# Designing a minibinder against a DUF6978 family protein

The target is a DUF6978 family protein from Lactobacillaceae.

Target sequence: MEQTLTQMINDLKKLITNNPDLIELPQHGQKICNHATSNSYEYLVDFTRNGHKVKKFTLQLRDGVNKSQVLIRLDVIGPEHSNPHGNYDYSDKVILTPHIHFADFPDYGVKVAFNLDDPYVKMGLIGDDLDNTKKIVQEFLKKINVANRLSLNIFDPEETSLNV

Starting binder sequence: MDELRYEDFDDVYTFRFADDGTWYYEENDDDEWDPVELAYNEEEEAFYYYDLEDDDGWEFLFEEGQDKEDVDALLALYLAHQ

Here is the predicted structure of the unmutated complex.
């Protein structure tokens, strides 16, 4: 039900529980799933790097019980998204990454992607922040209300990669 | 040639089992068919694929939030050609 989705998305004081000191970001070809809980619900917080032809980097929040239910998905790098035809401002638009999806967007849910600067999104990512992977992760954790986010060290194995 | 088309948020994959006994795939309808290896991990209930023309290694295929029927369809097709 849409009210439940909105309650989970806006749920305060989610706590990352599987490793309370560290978030480890994936290497290429990996998906890392973290567990989080609140007084009301259980969640999964995923970080994904994959793709051969088009590289992808994705962060998402899922329902921890109904694990097929994505709640929020942030595509930092990846293919463009074609928004479906409908009665909303972004109808039929192609939205390049970075973009974000919300399961509780009325009538369309996750089928609609938003640009990060859209007023609906309300994230603190601007300009050069998008080159800072650790900043991106912290802003995502803030967006989904992870209360222990500042006690988590973020380790990105790809920051030391030699790409020439 | 047996074929499954799979679609998630931003990606469209098509997998084909060819008469030469090799799986091929294309991504996002790019008409560039690469030979591919598929593997199913039973504990994760997840598919992985390895693009044989690329050195990036194994990658997961189906993301969470996908229709289980699509995963089951690819698994059925995969097992039929084992």
């Amino acid at each position: 039900m849409e009210q439940t989705l909105t309650q989970m998305i806006n749920d305060l004081k989610k706590l990352i529980t599987n490793n309370p000191d560290l978030i480890e970001l994936p290497q290429h070809g990996q998906k890392i799933c973290n567990h989080a809980t609140s007084n009301s619900y259980e969640y999964l917080v995923d970080f994904t790097r994959n793709g051969h032809k088009v590289k992808k980097f994705t962060l998402q929040l899922r329902d921890g019980v109904n694990k097929s239910q994505v709640l929020i998905r942030l595509d930092v790098i990846g293919p463009e998204h074609s928004n479906p035809h409908g009665n909303y401002d972004y109808s039929d638009k192609v939205i390049l990454t970075p973009h974000i999806h919300f399961a509780d967007f009325p009538d369309y849910g996750v089928k609609v992607a938003f640009n990060l600067d859209d007023p609906y999104v309300k994230m603190g990512l601007i300009g050069d922040d998008l080159d800072n992977t650790k900043k991106i992760v912290q802003e995502f954790l803030k967006k989904i209300n992870v209360a222990n986010r500042l006690s988590l060290n973020i380790f990105d194995p790809e920051e030391t990669s030699l790409n020439v | 040639m047996d074929e499954l088309r799979y679609e998630d948020f931003d990606d469209v994959y098509t997998f084909r089992f060819a008469d030469d006994g090799t799986w091929y795939y294309e991504e996002n309808d790019d008409d560039e068919w690469d030979p591919v290896e598929l593997a199913y991990n039973e504990e994760e209930e997840a598919f992985y694929y390895y693009d044989l023309e690329d050195d990036d290694g194994w990658e997961f295929l189906f993301e969470e939030g996908q229709d289980k029927e699509d995963v089951d369809a690819l698994l059925a097709l995969y097992l039929a050609h084992q």

All structures and outcomes here are computed rather than measured, so real binding may differ.

## Binder positions 34 and 60

Q: In trial 1, what does D34S+F60I do to the starting design?

A: The pair is predicted to be advantageous and becomes the running best. The starting design has no reliable placement on the target, but this one does. Binder I60 forms a backbone-to-backbone hydrogen bond with target G29, as paired strands do, and rests against target Q30 and K31. Binder S34, on another strand, only grazes target K53. This trial alone cannot divide the credit between the replacements.

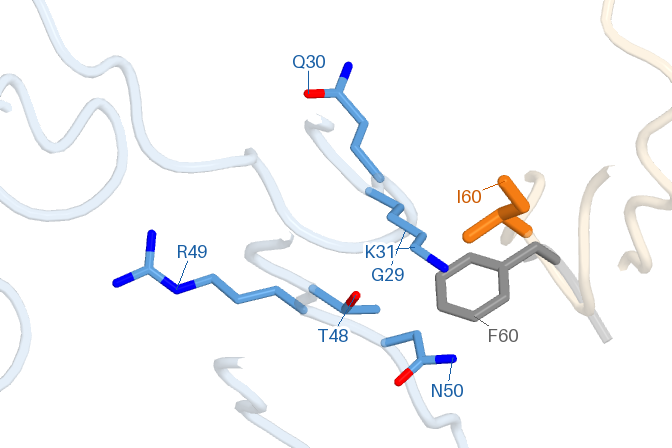
F60I, with the old side chain in gray, the new one in orange, and target G29, Q30, K31, T48, R49 and N50 in blue. Dashes in these pictures mark polar contacts in a single prediction; some don't hold up in repeat predictions, and the text doesn't count them.

Q: How does S34T+I60T fare in trial 2?

A: It ranks lower and is not kept. The binder no longer has a dependable placement, so there are no new contacts to compare. Threonine is smaller and more polar than isoleucine and may sit less well on target Q30 and K31, but the extra methyl group at binder position 34 could also be responsible.

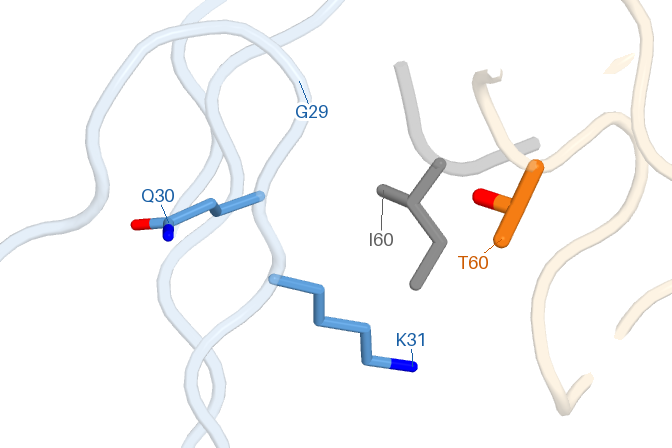
I60T beside target G29, Q30 and K31.

Q: What happens with I60F alone in trial 3?

A: The replacement is predicted to be damaging, so I60 stays. With phenylalanine back, the defined contact with target G29, Q30 and K31 gives way to an uncertain pose. This variant is simply the start plus D34S, which shows that the serine is not enough and that the isoleucine matters in this particular sequence.

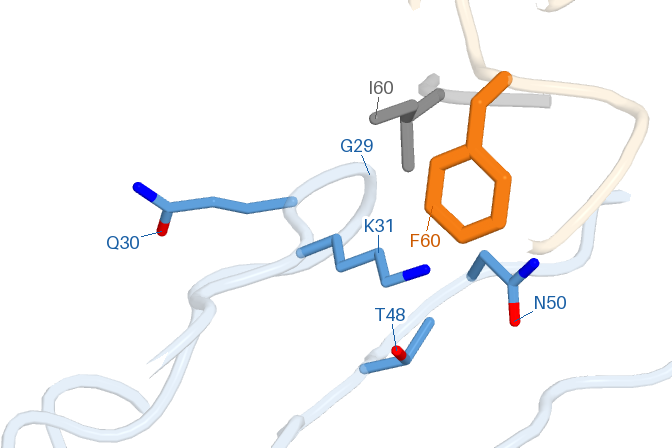
I60F beside target G29, Q30, K31, T48 and N50.

## Around target H28 and G29

Q: Trial 4 swaps an acid for its amide. What is the effect of E59Q?

A: E59Q ranks higher and joins the running best. Both side chains reach from a binder strand to target H28, G29, N50, G51 and H52, with hydrogen bonds to H28 and the G51 backbone. Glutamine gives up a bond to target H52 and adds one to the backbone of target G29, plausibly because an amide can donate a hydrogen bond and a carboxylate cannot.

Elsewhere, binder Y25, E27 and Y49 gain contacts with target K53, V54 and H52, respectively. Binder D30 loses its salt bridge to target K53, and binder D56 stops leaning on target H52.

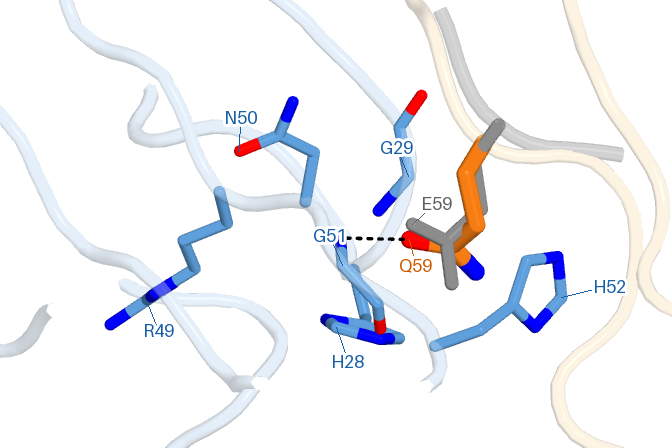
E59Q among target H28, G29, R49, N50, G51 and H52.

Q: What does W58N, in the adjoining binder loop, do in trial 5?

A: It is predicted to be severely damaging, and W58 is retained. The tryptophan only brushes target G29, yet with asparagine the binder cannot be placed with confidence. So light a contact does not explain the loss. The large ring may instead support the binder's own structure where the loop enters the strand.

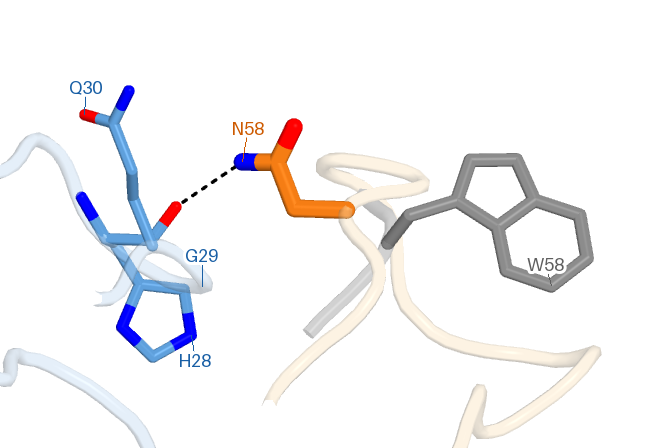
W58N near target H28, G29 and Q30.

## Binder strand positions 37 and 49

Q: In trial 6, how does E37L compare with the running best?

A: It ranks higher and is carried forward. Neither glutamate nor leucine makes a lasting contact with the target here, so the interface offers no direct explanation. Leucine may suit the binder strand better, or removing a charge may ease repulsion within this very acidic binder.

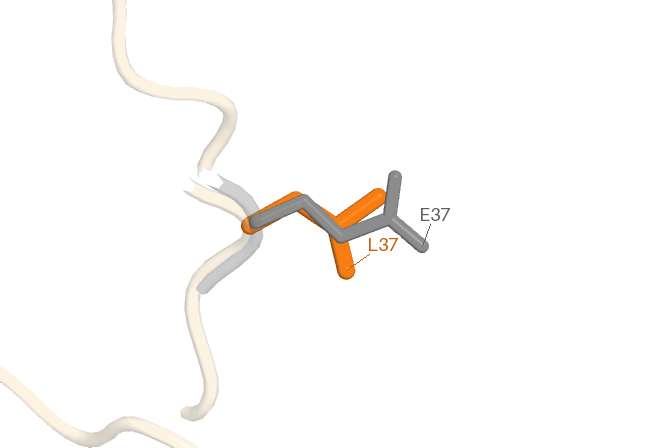
E37L, with no target residue close enough to be drawn.

Q: What follows from Y49A in trial 7?

A: The design ranks far lower, so Y49 stays. This binder tyrosine lies against target H52, hydrogen bonds to its backbone, and makes a further bond to the histidine through its own backbone. With alanine, no trustworthy pose emerges. The ring and hydroxyl probably help hold this target loop, and a methyl group can stand in for neither.

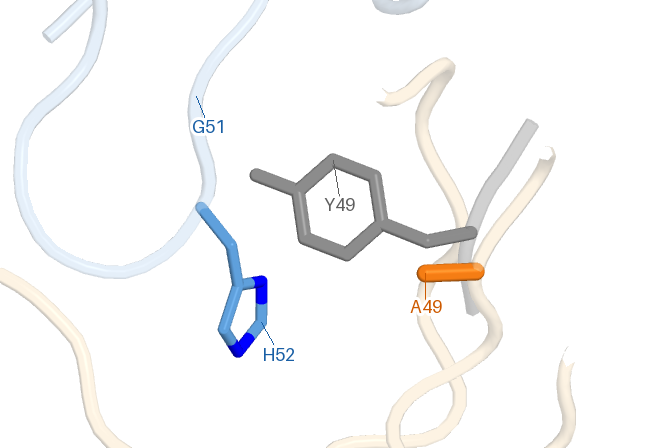
Y49A next to target G51 and H52.

## The binder strand along target G29 and N50

Q: Trial 8 introduces a branched side chain. How does Q59V do?

A: Q59V is predicted to be damaging and is dropped. Valine still touches target G29, N50, G51 and H52, but it loses contact with H28 and cannot make glutamine's hydrogen bonds to H28 and the G29 and G51 backbones. Other contacts shift, including a new bond from binder D56 to target H28, apparently without making up the difference.

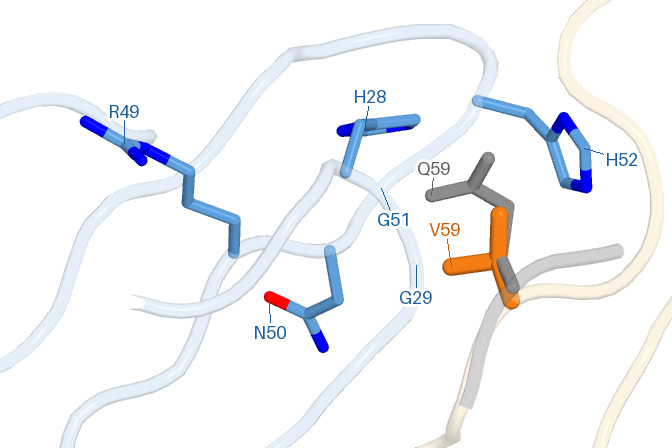
Q59V among target H28, G29, R49, N50, G51 and H52.

Q: And I60V, which trims one carbon in trial 9?

A: It ranks lower, leaving I60 in place. Valine preserves the backbone hydrogen bonds to target G29 and N50 but no longer rests on target K31, and binder E63 loses its salt bridge to target R62. This suggests that the side chain at binder position 60 needs enough reach to meet target K31.

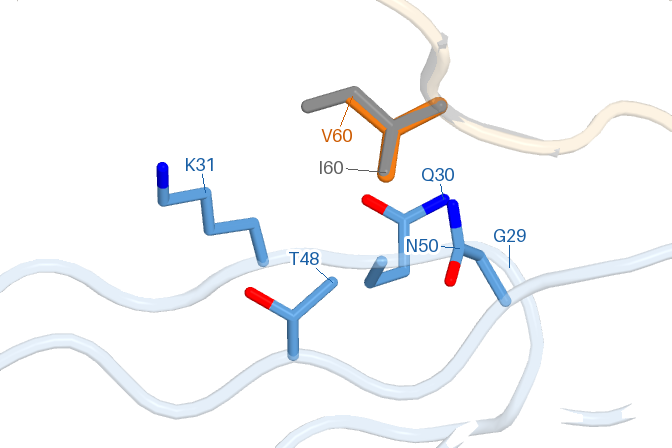
I60V beside target G29, Q30, K31, T48 and N50.

## Binder positions 63 to 66 and target K31 and R62

Q: Trial 10 reverses a charge in a binder loop. What comes of E64K?

A: The reversal is predicted to be advantageous and enters the running best. Neither residue touches the target consistently, so contacts do not account for the gain. As with E37L, a less negative binder is one possible reason.

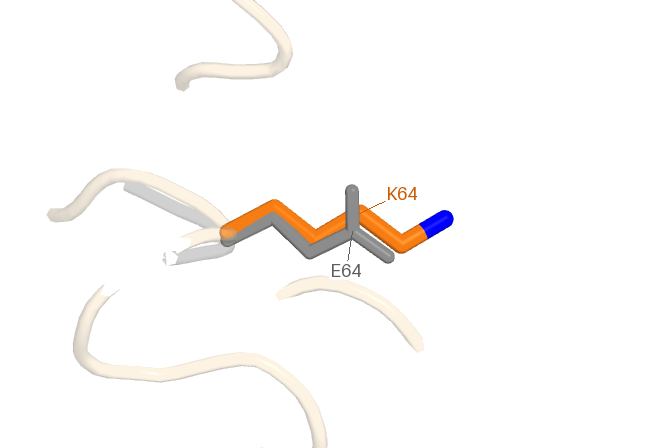
E64K, with no target residue near enough to appear.

Q: What does Q66M, in the same loop, do in trial 11?

A: It ranks far lower and is discarded. Binder Q66 hydrogen bonds to target K31 and Q60 and lies against R62, whereas methionine only skims target R62, K67 and S68. Binder I60 also loses its packing against target N50, although binder D8 gains a salt bridge to target R73. The likely problem is that a nonpolar side chain cannot satisfy the amide's polar partners.

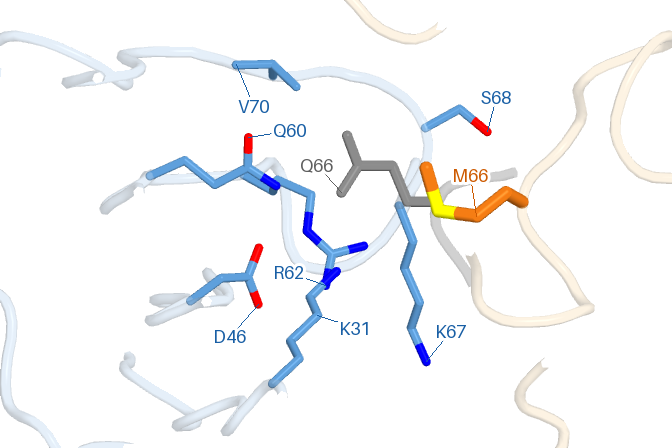
Q66M with nearby target residues, including K31, Q60, R62, K67 and S68.

Q: Does shortening an acid with E63D matter in trial 12?

A: E63D is predicted to be tolerated, ranking about level with the running best, which keeps E63. From its strand, the glutamate lies along target K31 and forms salt bridges with both K31 and R62. Aspartate retains only the bridge to K31, which hints that this charge pair is the more important part.

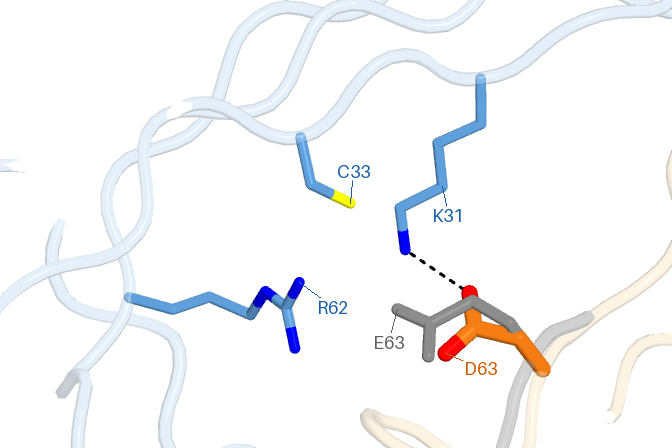
E63D near target K31, C33 and R62.

Q: What about E63M in trial 13?

A: This replacement is predicted to be strongly damaging, and E63 remains. Methionine forms neither salt bridge and makes only glancing contact with target K31 and C33. Binder Y49, D54 and I60 also lose contacts with target H52, K55 and N50, respectively, while binder D8 gains one with target R73. Read alongside E63D, the result suggests that negative charge matters more here than length.

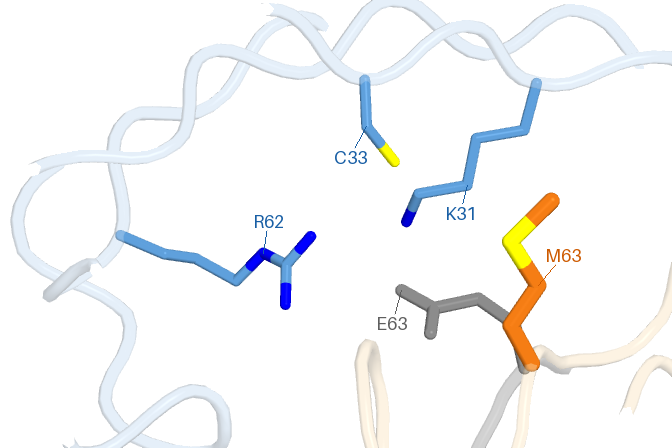
E63M near target K31, C33 and R62.

Q: Trial 14 places an acid near target K31. How does Q66E rank?

A: It ranks lower, so Q66 is kept. Glutamate turns the hydrogen bond with target K31 into a salt bridge and still bonds to target Q60, but the packing against target R62 is gone. Keeping polar contacts may be why it suffers less than methionine. It may trail glutamine because of the lost packing or the cost of another negative charge.

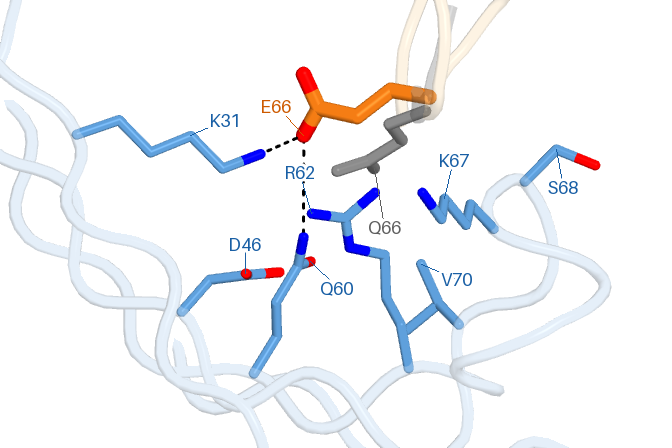
Q66E with nearby target residues, including K31, D46, Q60 and R62.

## Binder positions 59 and 60

Q: With E64K now present, what does Q59V do in trial 15?

A: The design ranks far lower, and Q59 stays. Valine touches only target G29 and N50, with none of glutamine's hydrogen bonds. Binder Y25 and E27 also lose contacts along target K53, V54 and K56. Binder D8 and D30 gain salt bridges, but binder E63 ends up near the like charge of target D46. Both valine trials point to a need for hydrogen bonding at this position.

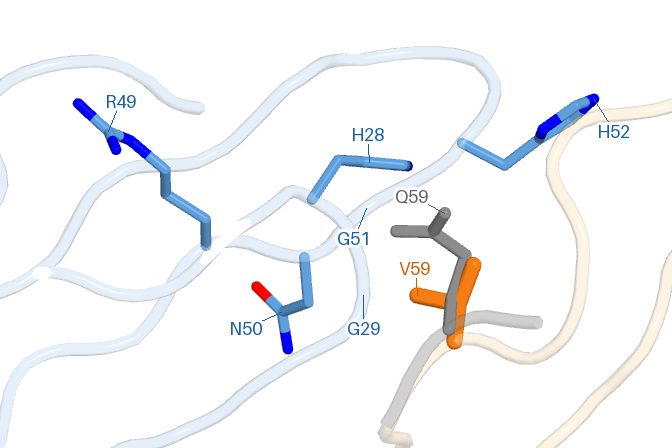
Q59V among target H28, G29, R49, N50, G51 and H52.

Q: How does I60F fare in trial 16, in a binder carrying E37L+E59Q+E64K?

A: Here I60F is predicted to be advantageous, and it becomes the running best. Phenylalanine keeps the backbone hydrogen bonds to target G29 and N50 and still lies on Q30 and K31, though it no longer packs against G29 and N50. Farther away, binder D8 gains salt bridges to target K56 and R73 as binder E27 and D11 lose theirs, and binder D10 settles against target E80.

The same replacement ranks lower in trial 3, and the local contacts do not explain the reversal. Perhaps the intervening replacements steady the complex enough to accommodate the ring.

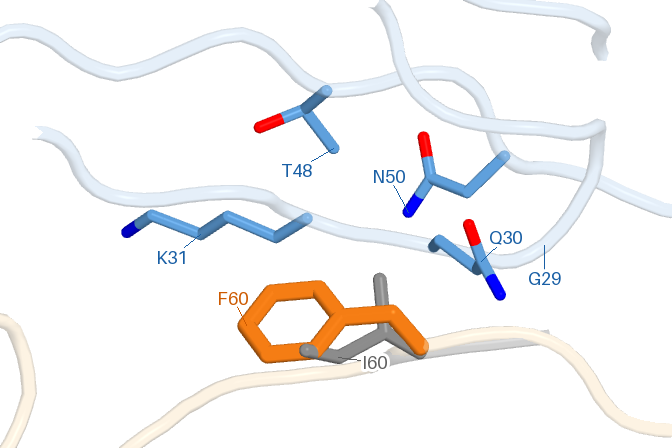
I60F beside target G29, Q30, K31, T48 and N50.

Q: What does Q59E, restoring the starting residue, do in trial 17?

A: It ranks lower and is not adopted. Glutamate adds hydrogen bonds to target H52 but loses the one to the backbone of target G29. Binder Y49 and D56 also lose bonds to the target's H52 backbone and H28, respectively. This mirrors trial 4 and supports the inference that an amide, able both to donate and to accept, fits this network better.

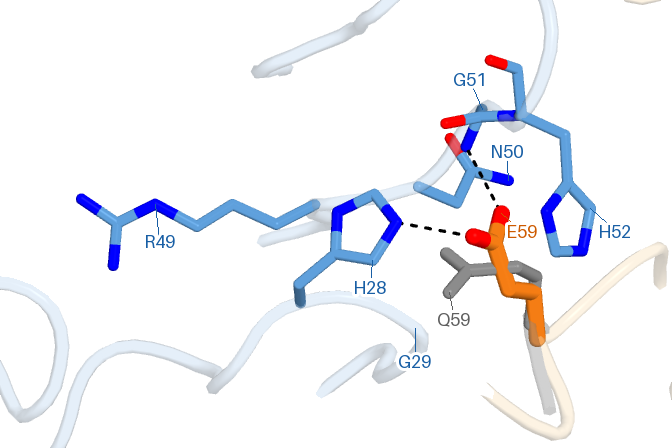
Q59E among target H28, G29, R49, N50, G51 and H52.

## The binder loop facing target P79 to H81

Q: In trial 18, what is the effect of D10Y?

A: D10Y is predicted to be damaging, so D10 stays. The binder aspartate sits close to the like charge of target D75, but it also nestles against target P79, E80 and H81 and hydrogen bonds to H81. Tyrosine removes the possible repulsion and keeps only the packing on H81. The lost contacts seem to outweigh that relief.

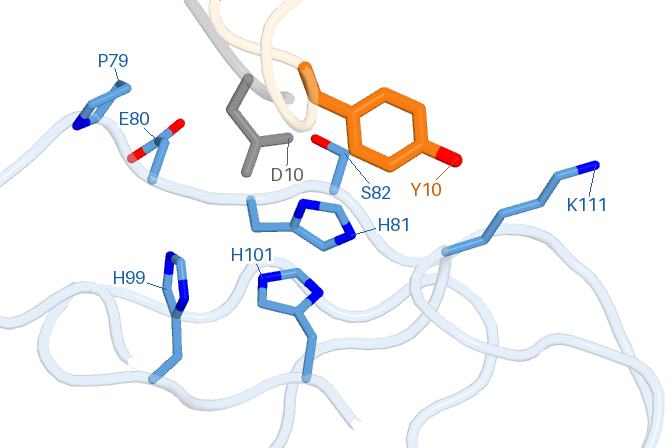
D10Y with nearby target residues, including P79, E80, H81 and S82.

## The whole interface

The overall best design comes from trial 16. It carries D34S+E37L+E59Q+E64K, with position 60 back at its original phenylalanine. It ranks far higher than the start, and its interface is predicted with confidence.

Final binder sequence: MDELRYEDFDDVYTFRFADDGTWYYEENDDDEWSPVLLAYNEEEEAFYYYDLEDDDGWQFLFEKGQDKEDVDALLALYLAHQ

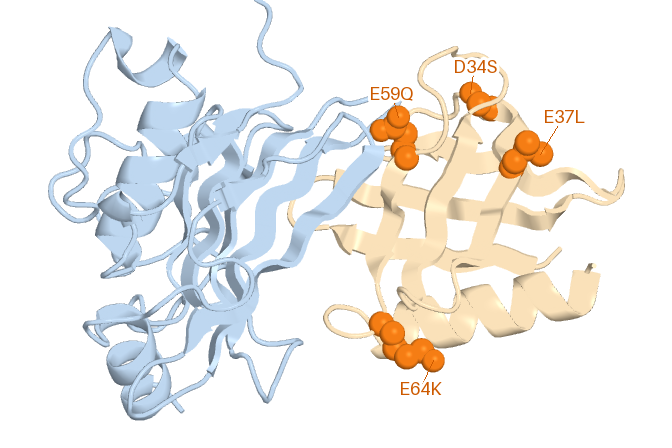
The whole final complex, with the target in pale blue, the binder in pale orange and the side chains that differ from the start as orange spheres.

## What this target wants from a binder

The predictions favor a binder strand that hydrogen bonds through its backbone to target G29 and N50. At binder position 60 they favor a hydrophobic side chain large enough to reach target K31, with the choice of isoleucine or phenylalanine depending on the rest of the sequence. Position 59 does best with glutamine, which links target H28 to the G29 and G51 backbones. Binder Y49, against target H52, is worth keeping, as is binder W58 despite its slight contact.

Near target K31 and R62, the preference is for an acid of either length at binder position 63 and a neutral amide at 66. Facing target H81, binder position 10 favors aspartate over tyrosine. In the final model, binder D8 and D11 also pair with target K56, binder F9 lies on target V70, R73, H101 and V110, and binder S34 hydrogen bonds to target K53, though no trial tests these individually.

The predictions argue against stripping the aromatic rings from binder positions 49 and 58, shrinking position 60, placing nonpolar side chains at 59, 63 or 66, and turning either of those glutamines into an acid. They favor replacing the acids at 37 and 64, which have no steady partner on the target, while keeping those at 10 and 63, which do.